Engineer: The target is the Rho-binding antiterminator from Flammeovirga: MSENKNYKPIACATYDQYEIWAMHGTLLHFQLKNREIEAKIKTLIVEEKVEYAVLDNTEKVRLDEIVEVKEVKI

The starting antibody Fv, with heavy (HC) and light (LC) chains each numbered sequentially, is: VH: QVQLQETGGGLVQPGGSMKISCVTSGFTFDVPWLSWVRQSPGKGLEWVAEIQNYFNGYTTYYAPSVKGRFTVSRDDSQNMVYLQMNNLRAEDTGIYYCAQLRLRSKAMAYWGQGTTVTVSS VL: DIVLTQTPLTLPVSPGQRATISCRASQSVLYYGNNRVNWYQQKPGQPPKLLVHAYNRLASGVPARFSGSGSGTDFTLTIHPVEPEDFATYYCQQSSNYPYTFGGGTKLEIK

Co-folded model of the target and the binder:
Amino acid sequence: MSENKNYKPIACATYDQYEIWAMHGTLLHFQLKNREIEAKIKTLIVEEKVEYAVLDNTEKVRLDEIVEVKEVKI
Amino acid sequence: QVQLQETGGGLVQPGGSMKISCVTSGFTFDVPWLSWVRQSPGKGLEWVAEIQNYFNGYTTYYAPSVKGRFTVSRDDSQNMVYLQMNNLRAEDTGIYYCAQLRLRSKAMAYWGQGTTVTVSS
Amino acid sequence: DIVLTQTPLTLPVSPGQRATISCRASQSVLYYGNNRVNWYQQKPGQPPKLLVHAYNRLASGVPARFSGSGSGTDFTLTIHPVEPEDFATYYCQQSSNYPYTFGGGTKLEIK
Repeated sequence: MSENKNYKPIACATYDQYEIWAMHGTLLHFQLKNREIEAKIKTLIVEEKVEYAVLDNTEKVRLDEIVEVKEVKI
Repeated sequence: QVQLQETGGGLVQPGGSMKISCVTSGFTFDVPWLSWVRQSPGKGLEWVAEIQNYFNGYTTYYAPSVKGRFTVSRDDSQNMVYLQMNNLRAEDTGIYYCAQLRLRSKAMAYWGQGTTVTVSS
Repeated sequence: DIVLTQTPLTLPVSPGQRATISCRASQSVLYYGNNRVNWYQQKPGQPPKLLVHAYNRLASGVPARFSGSGSGTDFTLTIHPVEPEDFATYYCQQSSNYPYTFGGGTKLEIK
């Protein structure tokens, strides 16, 4: 369960970037408030009016909980 | 680079059947939602069918004008989308495009060049 | 079904001028607070090309002389200044509810 907050939709440009990364299978570093994740985005979904990234590590992450995303350079 | 290419169009008699295909490249195919859109001089642009991705259960939707006659499907392993068209009518004549949808806006961001379907005696 | 009515059907303009194309929806096109109206350009022998999505967001690579605006059920595509390559047919489209629907088109012609 996310921290006790209503979902706030993210900017369209940010959503579009996430979609592009999902289409290309880009490995990403996600900064959340209290943790970091290294994963690829499989797709973006909406459940009960909340937007999520579905990650290849099986997690669903609310898009409004993501602080920063960077491409992982190999 | 995202690319879509339709094939399989041609001449068919009323009441006949035809299957058209769309091959895609330049992205991970199992992510996009895909639609078929047709265009004719009399009716302009008309959305025909949609197929969603694996994570949405491959859910399909159809325009009322084709529901029950057309079936959309996809094969993610071959990057293919198909449209099976049965009991064809003259008003089904047109250029058929496949298009990739943006996930949030559902705008048709990338289009193929189209394949022509002509339903005539 | 949501009916989109485009006006005018044909819009004669001279290069350098402003073109304004209207799209009126028969009912709301809001989906979770977002207006799902999209605009496409089509030249003869080519597929449609996305110009604007989510009513006012310019698609990648589209020149800044194109803009989308609107509120309620009334939406507008503006081209300013019109360039010679902009003479084409323009369609609005809604992606709010199934079936998705297109406007009838507006042909932008040289005056």

Analyst: All structures and binding changes here are computed predictions, not measurements.

Engineer: Does HC G26→T/V31→H/F55→D reduce the binder's affinity for the target?

Analyst: Yes, predicted affinity drops, so the starting design remains the parent. There, HC G26 grazes target H24, HC V31 rests on target A22, and HC F55 in CDR-H2 lies against target K42 and T43. The mutant has no reliable pose. Trading a broad ring for a small carboxylate may cost packing, but any of the edits could be responsible.

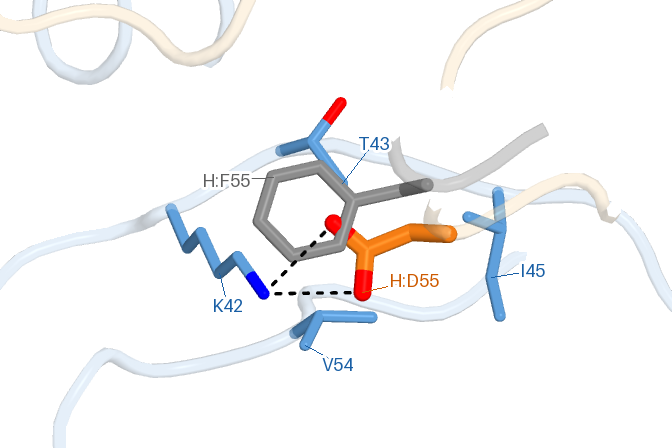
HC F55→D beside target K42, T43, I45 and V54, with the old side chain gray, the new one orange and target residues blue. Each close-up shows one of several predicted models, with close polar atoms joined by dashes; the discussion ignores those that don't recur across predictions.

Engineer: Is the HC P32→L mutant a stronger or weaker binder than the parent?

Analyst: Neither, it is predicted to be about on par, and the parent stays. This CDR-H1 proline has no consistent target contact, whereas leucine reaches target M23. Meanwhile, HC V31 shifts from target A22 to M23, so gains and losses may cancel.

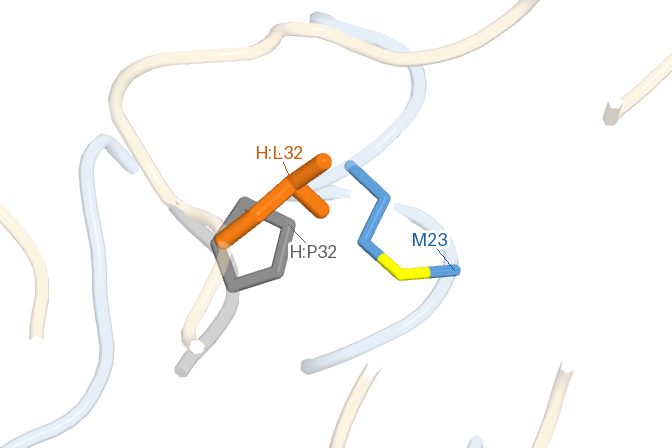
HC P32→L with target M23.

Engineer: Does HC L103→Y with LC H53→R weaken the interaction?

Analyst: Yes, the modelled interaction weakens. In the parent, HC L103 in CDR-H3 nestles against target Y15 and E19, and its backbone hydrogen-bonds to that glutamate. LC H53, in the framework, only brushes target D16. The mutant cannot be placed with confidence. Tyrosine may be too bulky here, though the arginine could also contribute.

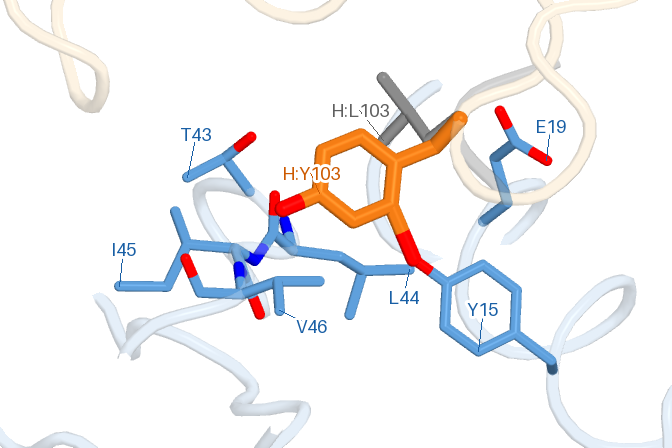
HC L103→Y among target Y15, E19, T43, L44, I45 and V46.

Engineer: Does HC G26→L/R104→S sacrifice binding strength?

Analyst: Yes, predicted strength is lost. HC G26 is peripheral, but HC R104 in CDR-H3 forms a salt bridge with target E51, lies along target Y15 and hydrogen-bonds to the backbone of target I10. No dependable pose emerges for the mutant. Serine is uncharged and probably too short to replace those contacts.

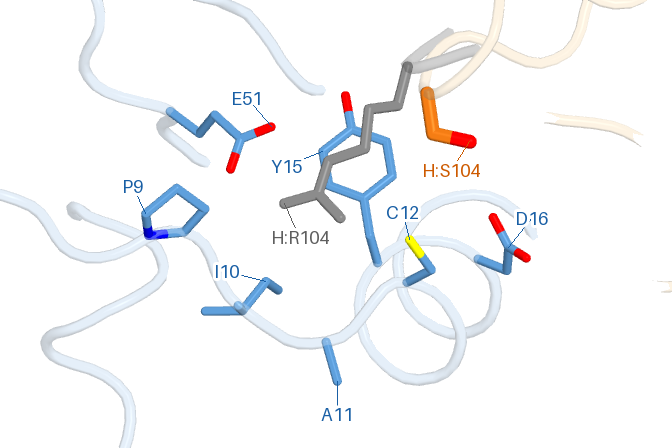
HC R104→S overlaid on the parent's pose, near target I10, Y15 and E51.

Engineer: How would you classify HC N53→L/R104→S: enhancing, neutral or detrimental?

Analyst: Detrimental to computed affinity. Besides removing the same arginine, it replaces HC N53 in CDR-H2, which hydrogen-bonds to target T43, with a side chain unable to make such a bond. The mutant's placement is uncertain, and the two costs cannot be separated.

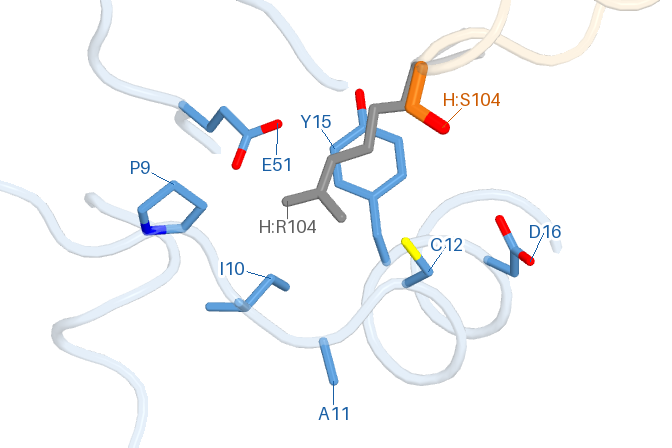
HC R104→S superimposed on the parent's pose, with target I10, Y15, D16 and E51.

Engineer: Does HC N53→W/L101→I/L103→H reduce affinity?

Analyst: Yes, it is predicted to. In the parent, HC L101 merely skims target E19, while HC N53 bonds to target T43 and HC L103 fits against target Y15 and E19. Putting rings at those two more engaged positions seems the likelier problem, but there is no trustworthy pose to confirm it.

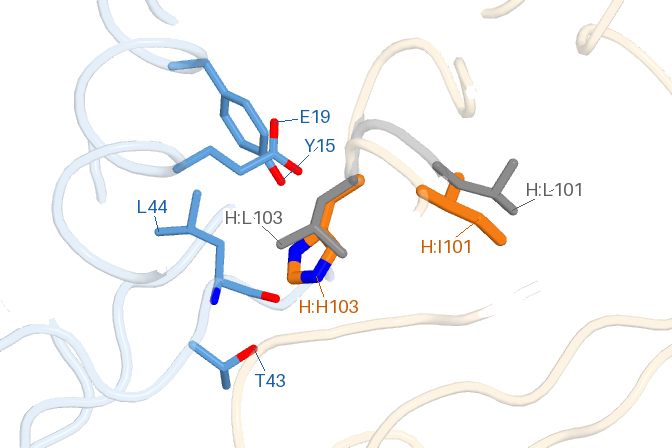
HC L101→I/L103→H beside target Y15, E19, T43 and L44.

Engineer: Does HC T28→I/F55→W weaken the interaction?

Analyst: No, the predicted interaction tightens, and this mutant becomes the parent. In CDR-H1, HC I28 gives up threonine's side-chain hydrogen bond to the backbone of target M23, keeps the bond between the backbones, and now leans on target M23 and H24. HC W55 retains target K42 and T43 and extends to V54. HC V31 also picks up target M23. Broader nonpolar contact plausibly explains the gain, though neither edit can be credited alone.

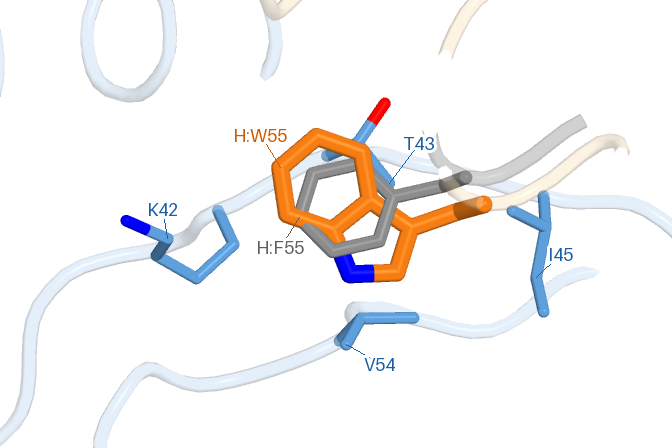
HC F55→W against target K42, T43, I45 and V54.

Engineer: Does HC I28→M/N53→D/R104→G sacrifice binding strength?

Analyst: Yes, the predicted loss is large. The edits replace the isoleucine on target M23 and H24, put a charge on the partner of target T43, and remove the arginine that reaches target I10, Y15 and E51. With no settled pose, I suspect the arginine, but cannot exclude the others.

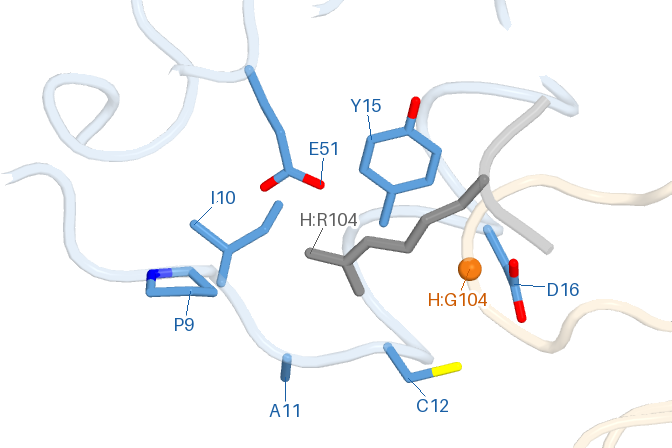
HC R104→G near target I10, Y15, D16 and E51.

Engineer: Is HC V31→L/L103→F stronger or weaker than the parent?

Analyst: Much weaker, by prediction. In the parent, HC V31 touches target A22 and M23, and HC L103 sits against target E19 and L44. Both replacements stay hydrophobic but grow, and the mutant finds no convincing pose. That suggests at least one site is particular about size or shape.

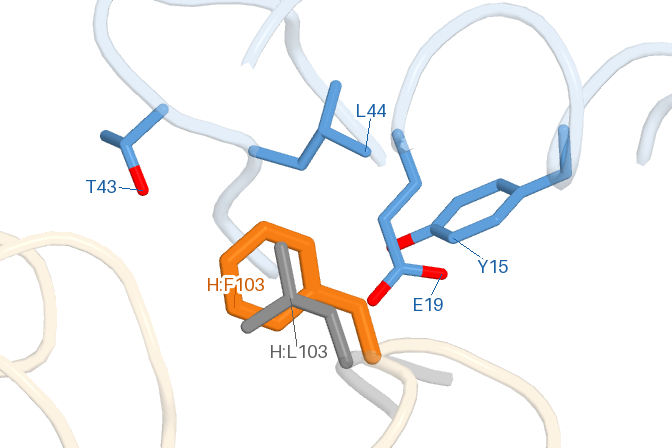
HC L103→F among target Y15, E19, T43 and L44.

Engineer: Does HC W55→R weaken the interaction?

Analyst: Yes, the modelled interaction weakens sharply. Tryptophan covers target K42, T43 and V54 on the strands, while the arginine mutant has no reliable placement. As a single edit, it shows that this position matters. Arginine probably lacks the necessary nonpolar surface, and its charge may be repelled by target K42.

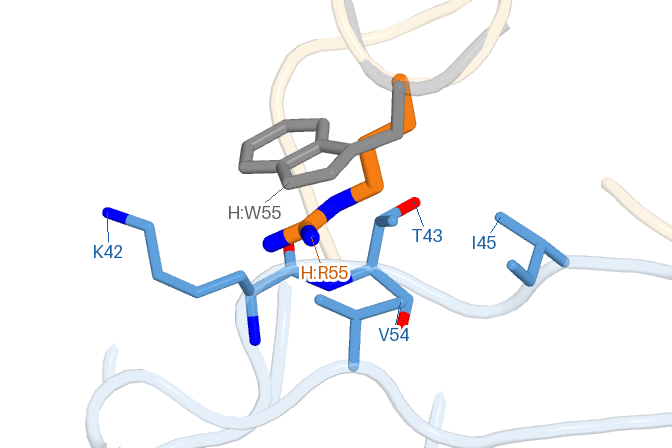
HC W55→R overlaid on the parent's pose, with target K42, T43, I45 and V54.

Engineer: Is HC V31→A/Q100→T/L101→R enhancing, neutral or detrimental?

Analyst: Detrimental to predicted affinity. HC A31 keeps target A22 but loses M23. HC positions 100 and 101 still only graze target M23 and E19, respectively. Elsewhere, HC I28 gains contact with target G25, HC R102 with target E19, and HC Y110 with target M23. These mixed changes do not clearly explain the decline.

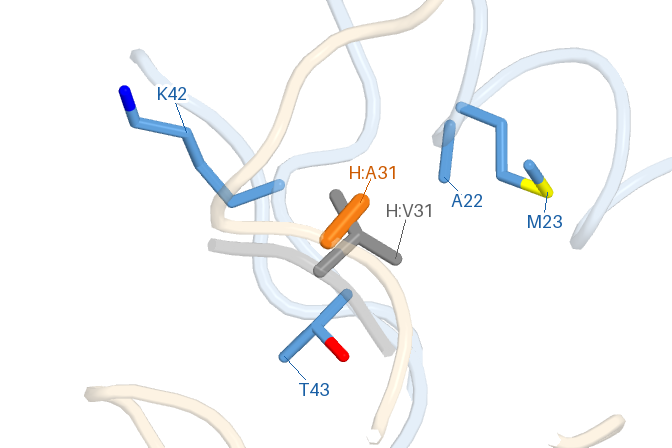
HC V31→A beside target A22, M23, K42 and T43.

Engineer: Does HC R102→M with LC Y32→F/N34→I reduce affinity?

Analyst: No, predicted affinity rises, and all three edits enter the parent. In CDR-L1, LC Y32 touches target K49, whereas phenylalanine also reaches target V46 and E51, perhaps settling better without the hydroxyl. LC position 34 has no persistent contact either way. In CDR-H3, HC R102 loses its salt bridges to target D16 and E19, which methionine hardly reaches. Those bridges are dispensable in this combination, but the source of the gain is unresolved.

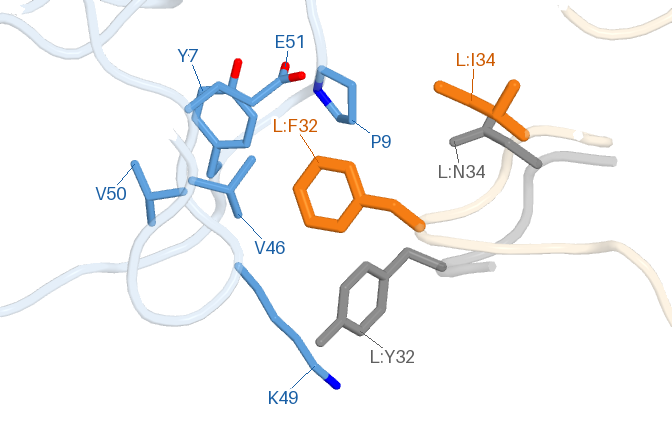
LC Y32→F/N34→I near target Y7, P9, V46, K49, V50 and E51.

Engineer: Is HC L101→K/L103→V/R104→K a stronger or weaker binder?

Analyst: Far weaker in the prediction, with no well-defined pose. HC L101 has little contact to lose, but valine may fall short of target Y15, E19 and L44, which HC L103 covers. Lysine at HC 104 preserves the charge but lacks the flat guanidinium group that can share hydrogen bonds between target I10 and E51. Which edit costs most is unclear.

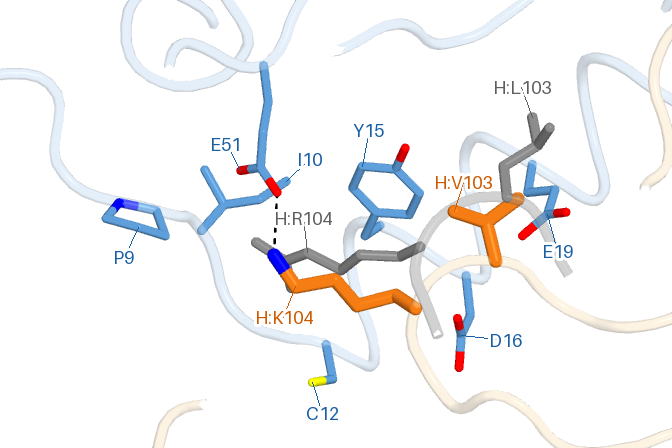
HC L103→V/R104→K with target I10, Y15, E19 and E51.

Engineer: Does LC R57→Y weaken the interaction?

Analyst: No, the computed interaction is essentially unaffected, and the parent keeps arginine. In CDR-L2, LC R57 lies against target C12 and A13, while tyrosine retains only the cysteine contact. The alanine contact seems to matter little, or the ring makes up for it.

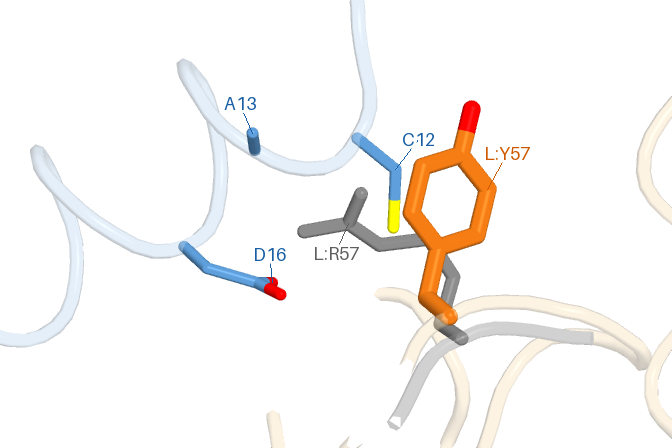
LC R57→Y beside target C12, A13 and D16.

Engineer: Does HC R104→E with LC R57→M sacrifice binding strength?

Analyst: Yes, predicted strength falls steeply, and the pose becomes uncertain. Glutamate puts a negative charge where HC R104 pairs with target E51, so repulsion is plausible. LC position 57, by target C12 and A13, tolerates tyrosine, making it the lesser suspect, though methionine may behave differently.

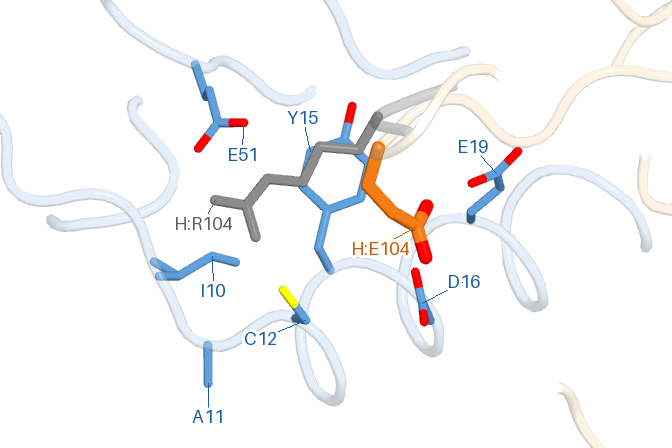
HC R104→E laid over the parent's pose, near target I10, Y15, D16, E19 and E51.

Engineer: How would you classify HC P32→F: enhancing, neutral or detrimental?

Analyst: Strongly enhancing for predicted affinity, and this mutant becomes the parent. Where proline makes no lasting contact, phenylalanine lies across target E19 and M23. HC V31 leaves target M23 for T43, adding packing and a hydrogen bond from its own backbone, and HC Y110 meets target M23. Leucine at HC 32 also reaches that methionine, in an earlier parent, without a benefit. The ring's wider coverage and the neighbouring adjustments may make the difference.

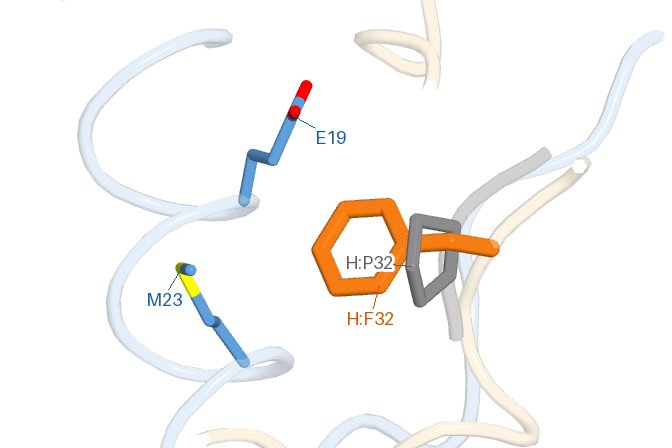
HC P32→F with target E19 and M23.

Engineer: Does HC R104→G alone reduce affinity?

Analyst: Yes, predicted affinity drops greatly, so the parent stands. Glycine has no side chain to pair with target E51, cover target Y15 or bond to the backbone of target I10, and no credible pose remains. This isolates the arginine's importance, consistent with every earlier mutant that replaces it.

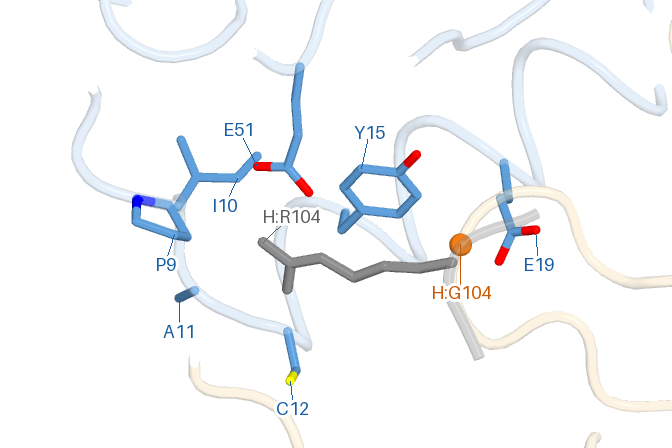
HC R104→G among target I10, Y15, E19 and E51.

Engineer: Which design comes out best overall?

Analyst: The one carrying HC T28→I/P32→F/F55→W/R102→M and LC Y32→F/N34→I. It is predicted to bind far better than the start, with a confidently modelled interface. Its sequence is: VH: QVQLQETGGGLVQPGGSMKISCVTSGFIFDVFWLSWVRQSPGKGLEWVAEIQNYWNGYTTYYAPSVKGRFTVSRDDSQNMVYLQMNNLRAEDTGIYYCAQLMLRSKAMAYWGQGTTVTVSS VL: DIVLTQTPLTLPVSPGQRATISCRASQSVLYFGINRVNWYQQKPGQPPKLLVHAYNRLASGVPARFSGSGSGTDFTLTIHPVEPEDFATYYCQQSSNYPYTFGGGTKLEIK

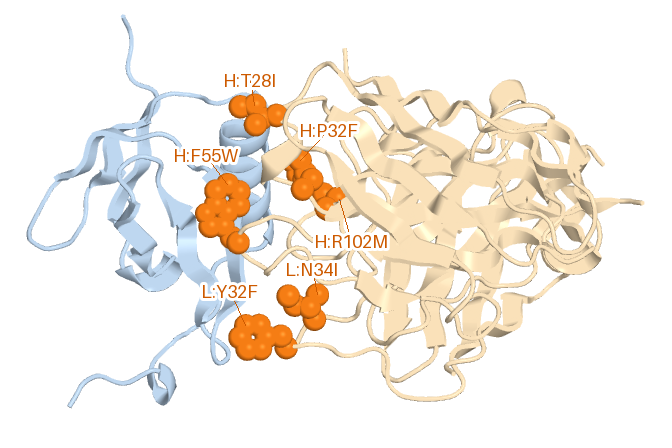
The whole final complex, with the target pale blue, the binder pale orange and side chains that differ from the start as orange spheres.

Engineer: What does this target want from a binder?

Analyst: The predictions favor an arginine anchor together with broad nonpolar packing. Single edits give the clearest support to arginine at HC 104 for target I10, Y15 and E51, a large aromatic at HC 55 for target K42, T43 and V54, and phenylalanine at HC 32 for target E19 and M23.

Combined edits suggest keeping leucine at HC 103 against target Y15, E19 and L44, valine at HC 31 by target A22, and asparagine at HC 53 to hydrogen-bond with target T43. With the same caution, they favor isoleucine at HC 28 over target M23 and H24, and phenylalanine at LC 32 by target K49 and E51. HC 102 need not be charged, and LC 57 accepts arginine or tyrosine.

The predictions argue against replacing HC R104, putting a charge at HC 55, or swapping HC L103 for a ring or a shorter side chain. Added bulk appears useful only where there is target surface for it to cover.